Target, an importin N-terminal domain-containing protein: MAAVLLRRLLSSSFEEVYPSLAIDMQTAIKTELLAGIQSEGSSNIRKKVCDIAAELARNLIDDDGNNQWPEILKFLFDSVNSQDVNLREAALHIFWNFPGIFGNQQQHYLEVIKRMLVQCMQDQENPQVSVLKG

Starting design, a 73-residue minibinder: QEEDFDEWLIRELYKLGKILIENPELDIKVIEEAEKRVEKYEKRAEESGGSKRVKRLIKALQAFLKFLKLLFA

Computed backbone of the complex, before any changes:
């Protein structure tokens, strides 16, 4: 199921096709993307799933700035605060592809994004020192 | 010699990141100045063949600056 959905999402017509899908299919795609990021062992494939998720999120910010996919915002918050390096990297990847993902809620996420940047600076400098400090 | 330059870029990017995170008086002017600095560092990294570590940090900073511009818009 997930592989079939991902192949369809990689089509060049994704933005035109997604809005025409039934609501329960739209919900399934949202759910499968986030589940796929969490379960995927291959770094390259996980990055591609993150790219798809970011692109979908871009199309789900309405004219008033509301993000119609609140689950991805919760995912980002949880992933930044996760002990799992893969989830922290996924959050960074989604964010740098679409920094506007928070829509009109940007102020509420400022501290989370600051934490993400601090983690980016620390994770590559010295893993043992990073563990000891925090 | 190339490792020394890469470490210098990392240090400069860290300084900029700390200013952006810790500065309570951020405004659009400071954000735009930071964007110019990151663009300069990105160009130097491309010319010198900067490491994956440098490139990753540049991307993170560019995304953070875009986020800040949206916040202050």
């Amino acid at each position: 199921m997930a592989a079939v959905l991902l192949r369809r999402l990689l089509s060049s017509s994704f933005e035109e096709v997604y809005p025409s899908l039934a609501i329960d299919m739209q919900t399934a795609i949202k759910t499968e993307l986030l589940a796929g990021i969490q379960s995927e062992g291959s770094s390259n494939i996980r990055k591609k799933v993150c790219d798809i998720a970011a692109e979908l999120a871009r199309n789900l910010i309405d004219d008033d700035g509301n993000n119609q996919w609140p689950e991805i915002l919760k995912f980002l918050f949880d992933s930044v605060n996760s002990q799992d390096v893969n989830l922290r990297e996924a959050a960074l990847h989604i964010f740098w592809n679409f920094p506007g993902i928070f829509g009109n809620q940007q102020q509420h996420y400022l501290e989370v994004i600051k934490r993400m940047l601090v983690q980016c600076m620390q994770d590559q400098e010295n893993p043992q020192v990073s563990v000891l400090k925090g | 010699q190339e490792e020394d330059f890469d470490e210098w870029l990392i240090r400069e990017l860290y300084k900029l990141g700390k200013i952006l995170i810790e500065n309570p008086e951020l405004d659009i002017k400071v954000i735009e100045e930071a964007e110019k600095r990151v663009e300069k560092y990105e160009k130097r990294a491309e010319e010198s063949g900067g490491s994956k570590r440098v490139k990753r940090l540049i991307k993170a900073l560019q995304a953070f600056l875009k986020f800040l511009k949206l916040l202050f818009a």

The site was a mostly helical face of the target, where hydrophobic residues such as F95, W96, L110, I113, L117 and M121 were bordered by polar ones such as E89, Q106 and Q124. The binder laid helix 3 along this face, from R53 to L71, with Y14 and I21 contributing from helix 1. All structures and outcomes here were computed rather than measured, so experiments might show something different. Each variant was made from, and compared with, the best design up to that point, called the reference.

For the variant with K to R at position 52, R to F at position 56 and K to L at position 59, binding was expected to be stronger than the starting design's. K52 had no steady partner, whereas R52 touched target V85, hydrogen-bonded to N86 and took over the salt bridge to E89 from position 56. F56 lay against target R88, E89, L92 and C120, and L59 reached L92 and H93 as well as W96. The gain plausibly came from covering hydrophobic surface while keeping the charge pair, though no mutation was tested alone. This variant became the reference.

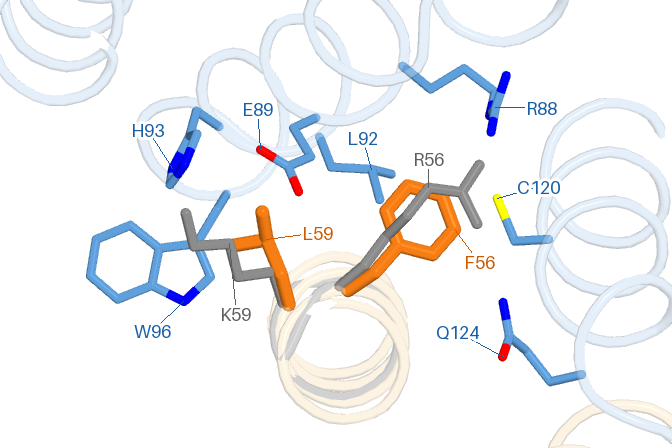
R to F at position 56 and K to L at position 59, with the old binder laid onto the new pose, old side chains gray, new ones orange and target residues, including E89, L92 and W96, blue. Each close-up shows one of several predicted models, with close polar atoms joined by dashes; the text goes by what most predictions agree on, which may be fewer bonds.

Computed for I to L at position 10, F to Q at position 64 and L to Y at position 70: far weaker binding to the target. The variant could not be placed reliably. In the reference, I10 had no steady contact, L70 touched target P99, and F64 rested on target I113, K114 and L117. A polar amide would suit that largely hydrophobic patch poorly, making Q64 a reasonable suspect.

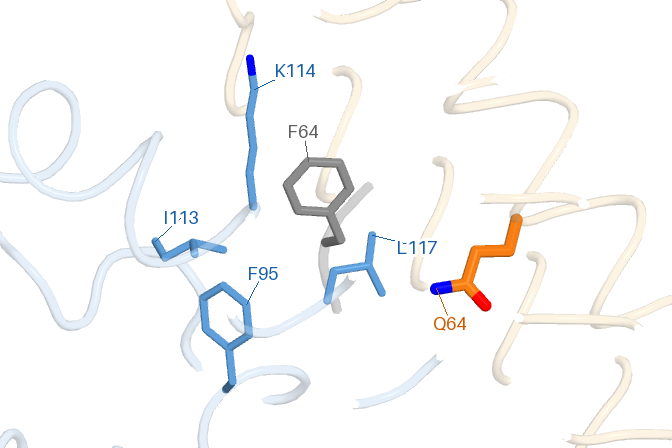
F to Q at position 64, laid onto the earlier pose beside target F95, I113, K114 and L117.

According to the model, Y to R at position 14, I to V at position 21 and L to M at position 57 likely enhanced binding. On helix 1, R14 gave up the tyrosine's contact with target E125 but stayed on M121 and hydrogen-bonded to its backbone. V21 added target K114 to L117 and V118. M57 touched target M121 as leucine had, and binder L61 now joined it, suggesting a closer fit around that methionine. All three mutations were carried into the new reference.

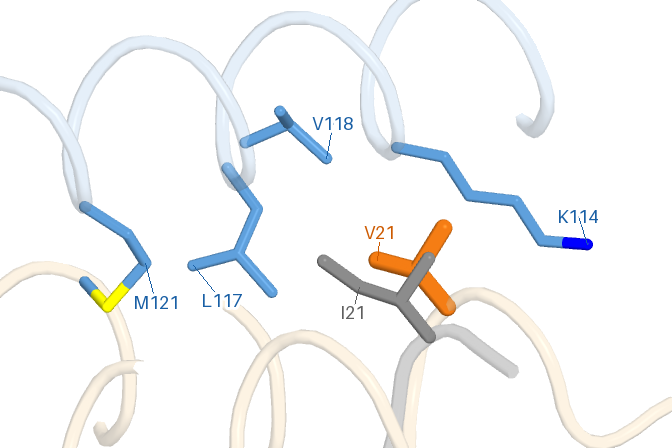
I to V at position 21, with target K114, L117, V118 and M121.

With P to T at position 24, K to R at position 36 and R to Q at position 53, the binder was predicted to grip the target about the same. Positions 24, in a loop, and 36, in helix 2, made no lasting contact before or after. Q53 kept the arginine's hydrogen bond to the backbone of target D123 and leaned on Q124 instead of E125, apparently an even trade. The reference was retained.

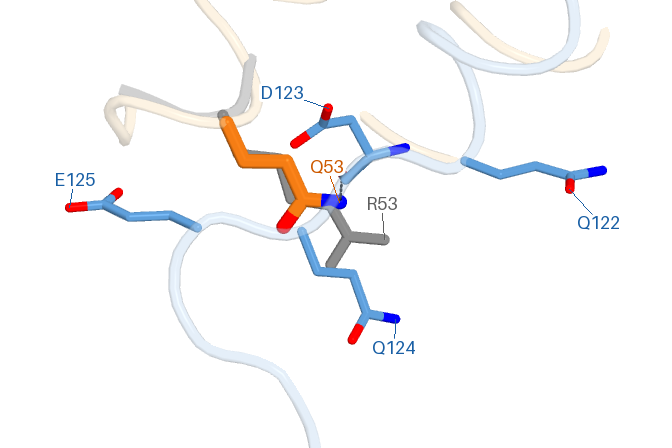
R to Q at position 53, beside target Q122, D123, Q124 and E125.

With I to K at position 10, V to A at position 38 and R to Q at position 53, predicted affinity stayed where it was. K10 only grazed target D123, and position 38 remained out of contact. Q53 left target E125 and hydrogen-bonded to D123 and the backbone of Q122, so this loop seemed to accept a neutral polar partner as readily as a charged one. Nothing was carried forward.

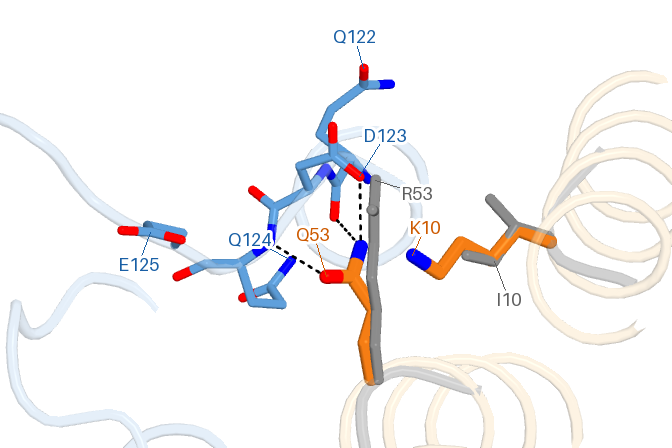
R to Q at position 53 and I to K at position 10, with target Q122 through E125.

Set against the reference, the variant with G to A at position 17, F to L at position 56 and L to I at position 70 was predicted to bind about equally. Of the phenylalanine's broad contacts, L56 kept only target E89. Meanwhile A17 settled on target L117 and M121, where glycine had merely brushed L117, and I70 stayed on P99. The added methyl group may have offset the lost ring, or the ring may have been dispensable. The reference stood.

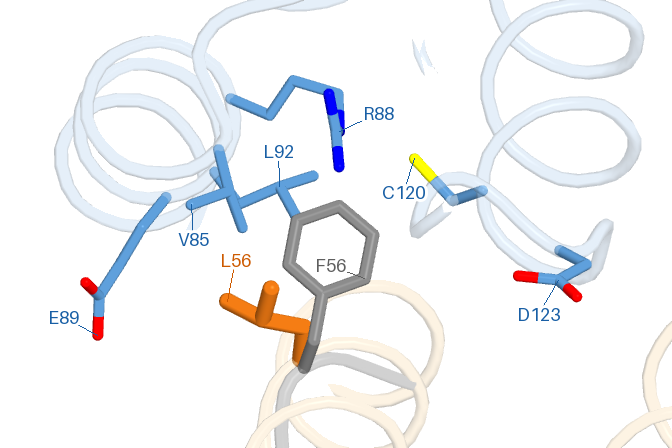
F to L at position 56, among target R88, E89, L92 and C120.

For the variant with V to L at position 21, M to G at position 57 and F to D at position 67, expected binding was far weaker than the reference's. No dependable complex emerged. F67 had sat among target F95, F102, Q106, L110 and I113, where burying a carboxylate should be costly. Glycine also removed a side chain that had met target M121 and could have loosened helix 3, while L21 added bulk where valine had met target K114, L117 and V118.

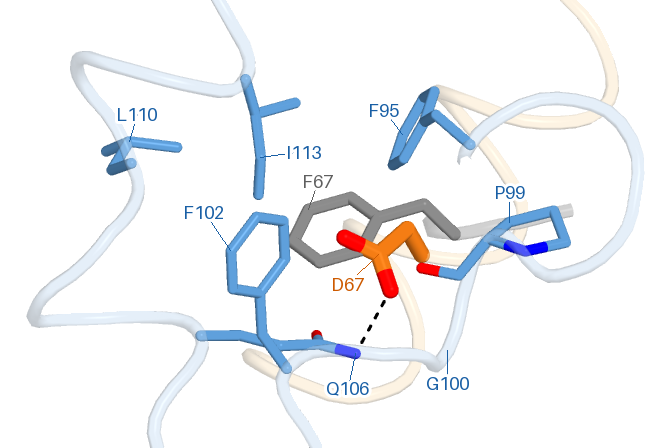
F to D at position 67, with target F95, F102, Q106, L110 and I113.

Computed for A to V at position 63, L to F at position 70 and L to F at position 71: essentially unaltered binding. Each larger side chain kept its old target partners and reached further, V63 to L92, F70 to G100 and F71 to I113. However, binder F56 slipped off target E89 and D123, and L59 off W96. Gains and losses along the helix may have cancelled, and the mutations were not kept.

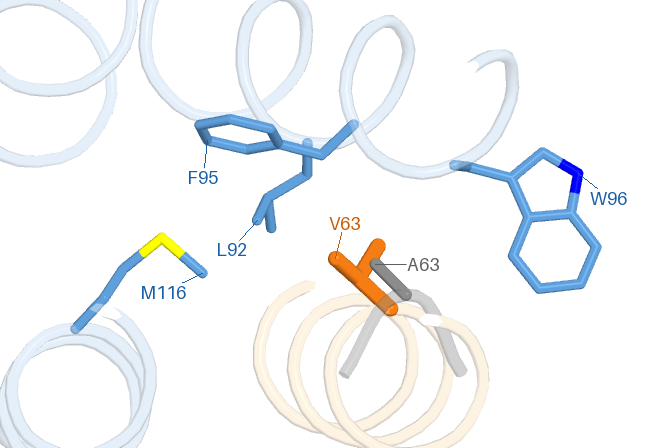
A to V at position 63, near target L92, F95 and W96.

In the model, F to I at position 64, F to W at position 67 and L to A at position 70 likely diminished binding greatly. I64 lost target I113 and K114, touching L117 and M121. W67 exchanged target F102 and Q106 for P99 and L117, and A70 no longer reached P99. All the new side chains were hydrophobic, which suggested that shape mattered here too.

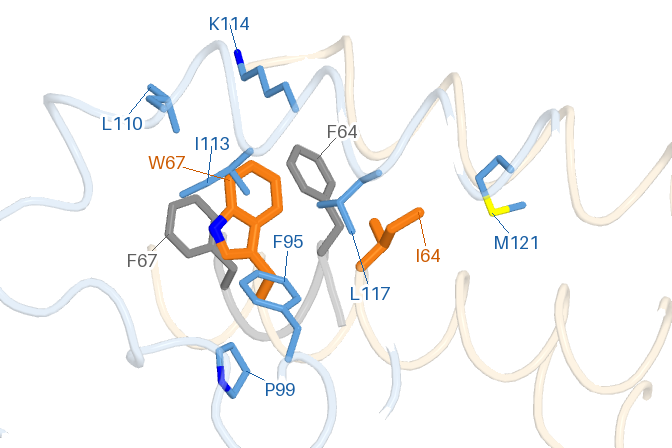
F to W at position 67 and F to I at position 64, with target F95, P99, I113 and L117.

With F to Y at position 64, K to Q at position 66 and L to F at position 71, the modelled binder gripped the target worse. Y64 left target I113 and K114 for M121 while holding L117. Q66 lost target W96, F71 lost Q106, and binder R14 came away from M121. The added hydroxyl may have displaced the ring and disturbed helix 1, although the other mutations could have contributed.

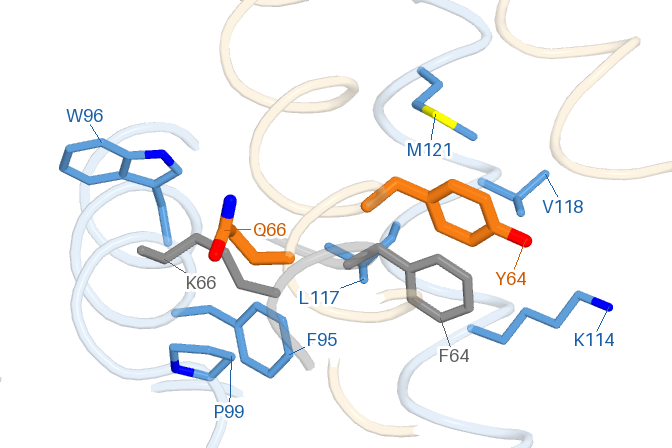
F to Y at position 64 and K to Q at position 66, with target W96, P99, K114, L117 and M121.

With L to F at position 13, F to H at position 56 and L to Y at position 70, predicted affinity fell sharply. The binder's placement was too uncertain to read new contacts. L13 had only skimmed target M121, and L70 had rested on P99. Histidine, more polar than phenylalanine, may have suited target L92 and C120 less well, but either of the other new rings could also have been responsible.

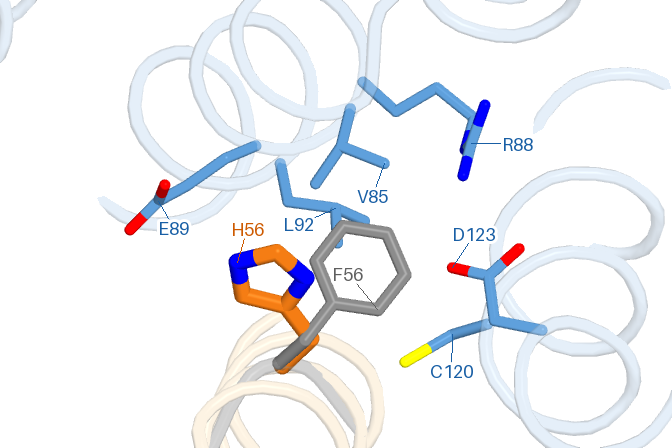
F to H at position 56, beside target R88, E89, L92 and C120.

Compared with the reference, the variant with A to K at position 60, F to Y at position 67 and L to A at position 70 was predicted to bind far more weakly. A60 had fitted against target L92 and C120, whereas the long, charged lysine met W96 and C120. Y67 hydrogen-bonded to the backbone of target P99 but left F102, Q106 and L110, and A70 lost P99. The whole binder shifted, perhaps through crowding, and R52 parted from target V85, N86 and E89.

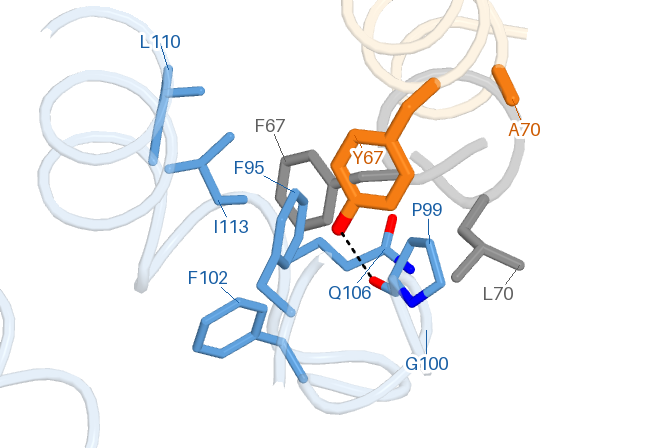
F to Y at position 67 and L to A at position 70, with target F95, P99, F102 and L110.

For the variant with F to I at position 64, K to E at position 66 and L to M at position 71, binding was expected to be far weaker. I64 lost target K114, E66 stayed on W96 and P99, and M71 traded L110 for Q107. Binder Q62 also lost its hydrogen bond to target W96. These modest changes did not fully explain so large a drop.

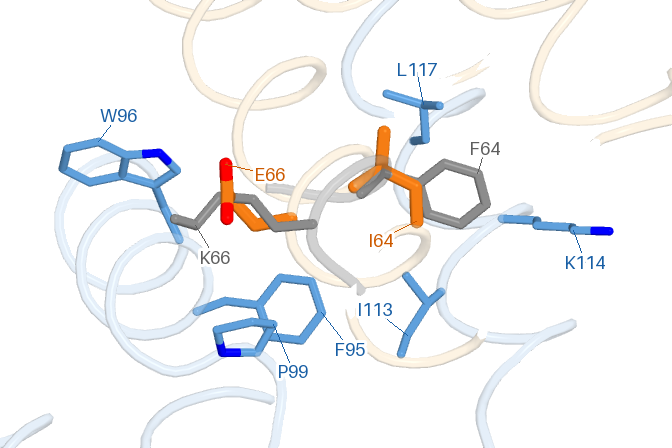
F to I at position 64 and K to E at position 66, near target W96, P99, I113, K114 and L117.

Computed for R to K at position 53, A to L at position 60 and F to W at position 67: much weaker binding. K53 lacked the arginine's hydrogen bonds to target D123 and E125. L60 spread onto target L117 and M121, and W67 swapped F102 for P99. Meanwhile binder L61 lost target L117 and binder L71 lost L110, as though the extra bulk had pushed neighbouring side chains away.

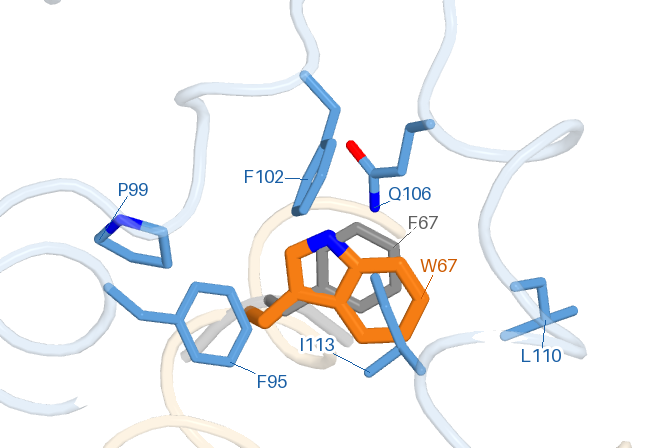
F to W at position 67, among target F95, P99, F102, L110 and I113.

By the model's account, F to Y at position 56, F to I at position 64 and K to F at position 66 likely diminished binding severely. There was no trustworthy bound structure to explain why. The mutations added a hydroxyl near target L92, removed the ring that had rested on I113, K114 and L117, and replaced the lysine beside W96 and P99. The result matched the earlier I64 variants, though none isolated that mutation.

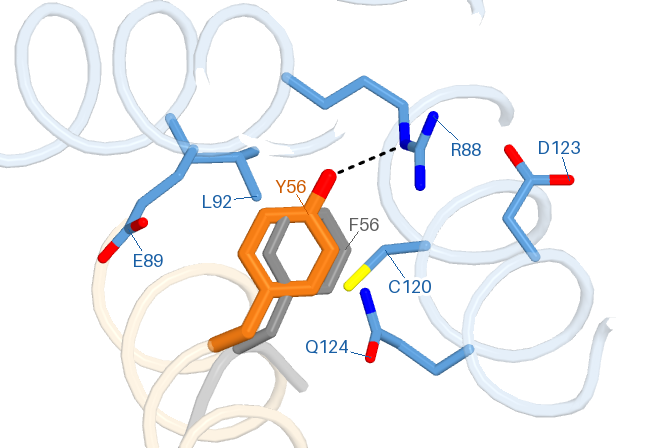
F to Y at position 56, with target R88, E89, L92 and C120.

With L to M at position 26, R to Q at position 53 and L to V at position 70, the binder's predicted grip was about the same. Loop position 26 remained out of contact. Q53 hydrogen-bonded to the backbone of target Q122 and Q124 in place of D123 and E125, and V70 still reached P99. Both replacements apparently did much the same job as before, and the reference was unchanged.

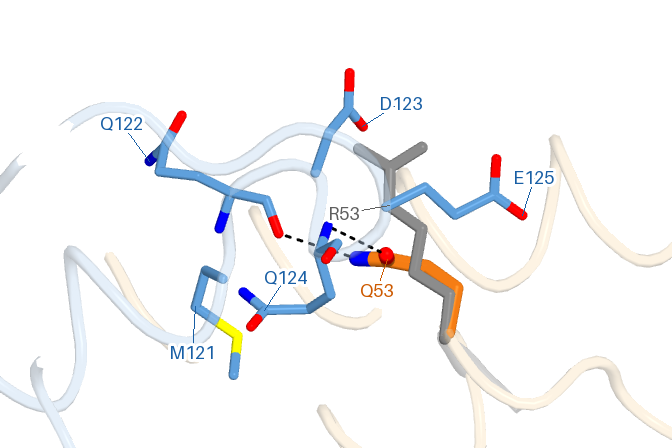
R to Q at position 53, alongside target M121 through E125.

With R to S at position 14, R to K at position 52 and L to F at position 61, computed affinity fell steeply. S14 left target M121 for a hydrogen bond to E125. K52 kept the positive charge but hardly reached target E89, losing the salt bridge and the hydrogen bond to N86. F61 touched target L117 and M121 as leucine had. The reach and hydrogen bonding of the arginines probably mattered, though strain from F61 could not be excluded.

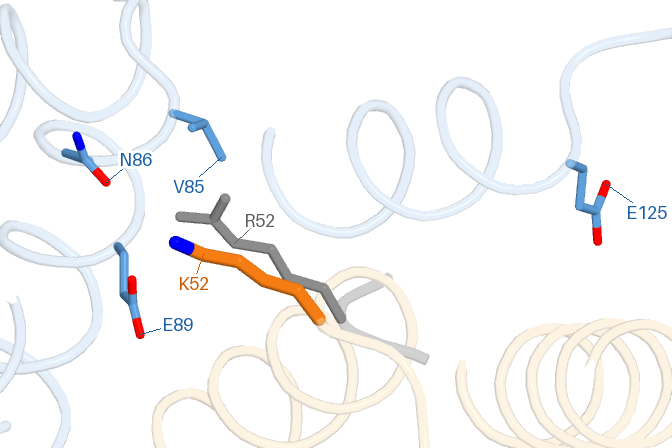
R to K at position 52, with target V85, N86, E89 and E125.

The best design overall came from the third variant and differed from the start by R14, V21, R52, F56, M57 and L59. It was predicted to bind better than the starting design, with a confidently modelled interface.

Final sequence: QEEDFDEWLIRELRKLGKILVENPELDIKVIEEAEKRVEKYEKRAEESGGSRRVKFMILALQAFLKFLKLLFA

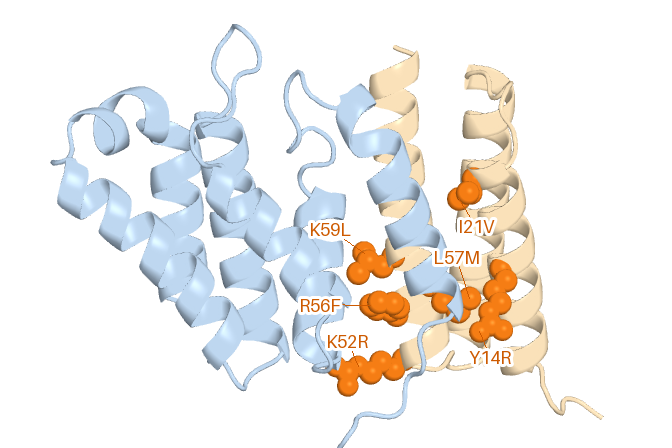
The whole final complex, with the target pale blue, the binder pale orange and the side chains that differ from the start as orange spheres.

Taken together, the predictions favored a closely fitting hydrophobic face on helix 3, with the caution that mutations always came in groups. Phenylalanine was preferred at binder position 64, against target I113, K114 and L117, and at position 67, among target F95, F102, L110 and I113. Every variant that replaced either fared worse, even with another aromatic residue. Small alanine was favored at position 60, facing target L92 and C120. Nonpolar residues suited the surrounding positions: phenylalanine or possibly leucine at 56, leucine at 59, and alanine or valine at 63.

At the edges, the predictions favored arginine at binder position 52, for target N86 and E89, and at position 14, for the backbone of target M121, with binder V21, M57 and L61 covering the surface around target L117 and M121. Position 53 accepted arginine or glutamine, both able to hydrogen-bond to the target loop. Position 70 accepted leucine, isoleucine, valine or phenylalanine against target P99, while alanine and tyrosine appeared there only in variants predicted to bind far more weakly. On this evidence, the changes to avoid were replacing F64 or F67, enlarging A60, putting a polar ring at position 56, and shortening the arginines at positions 14 and 52.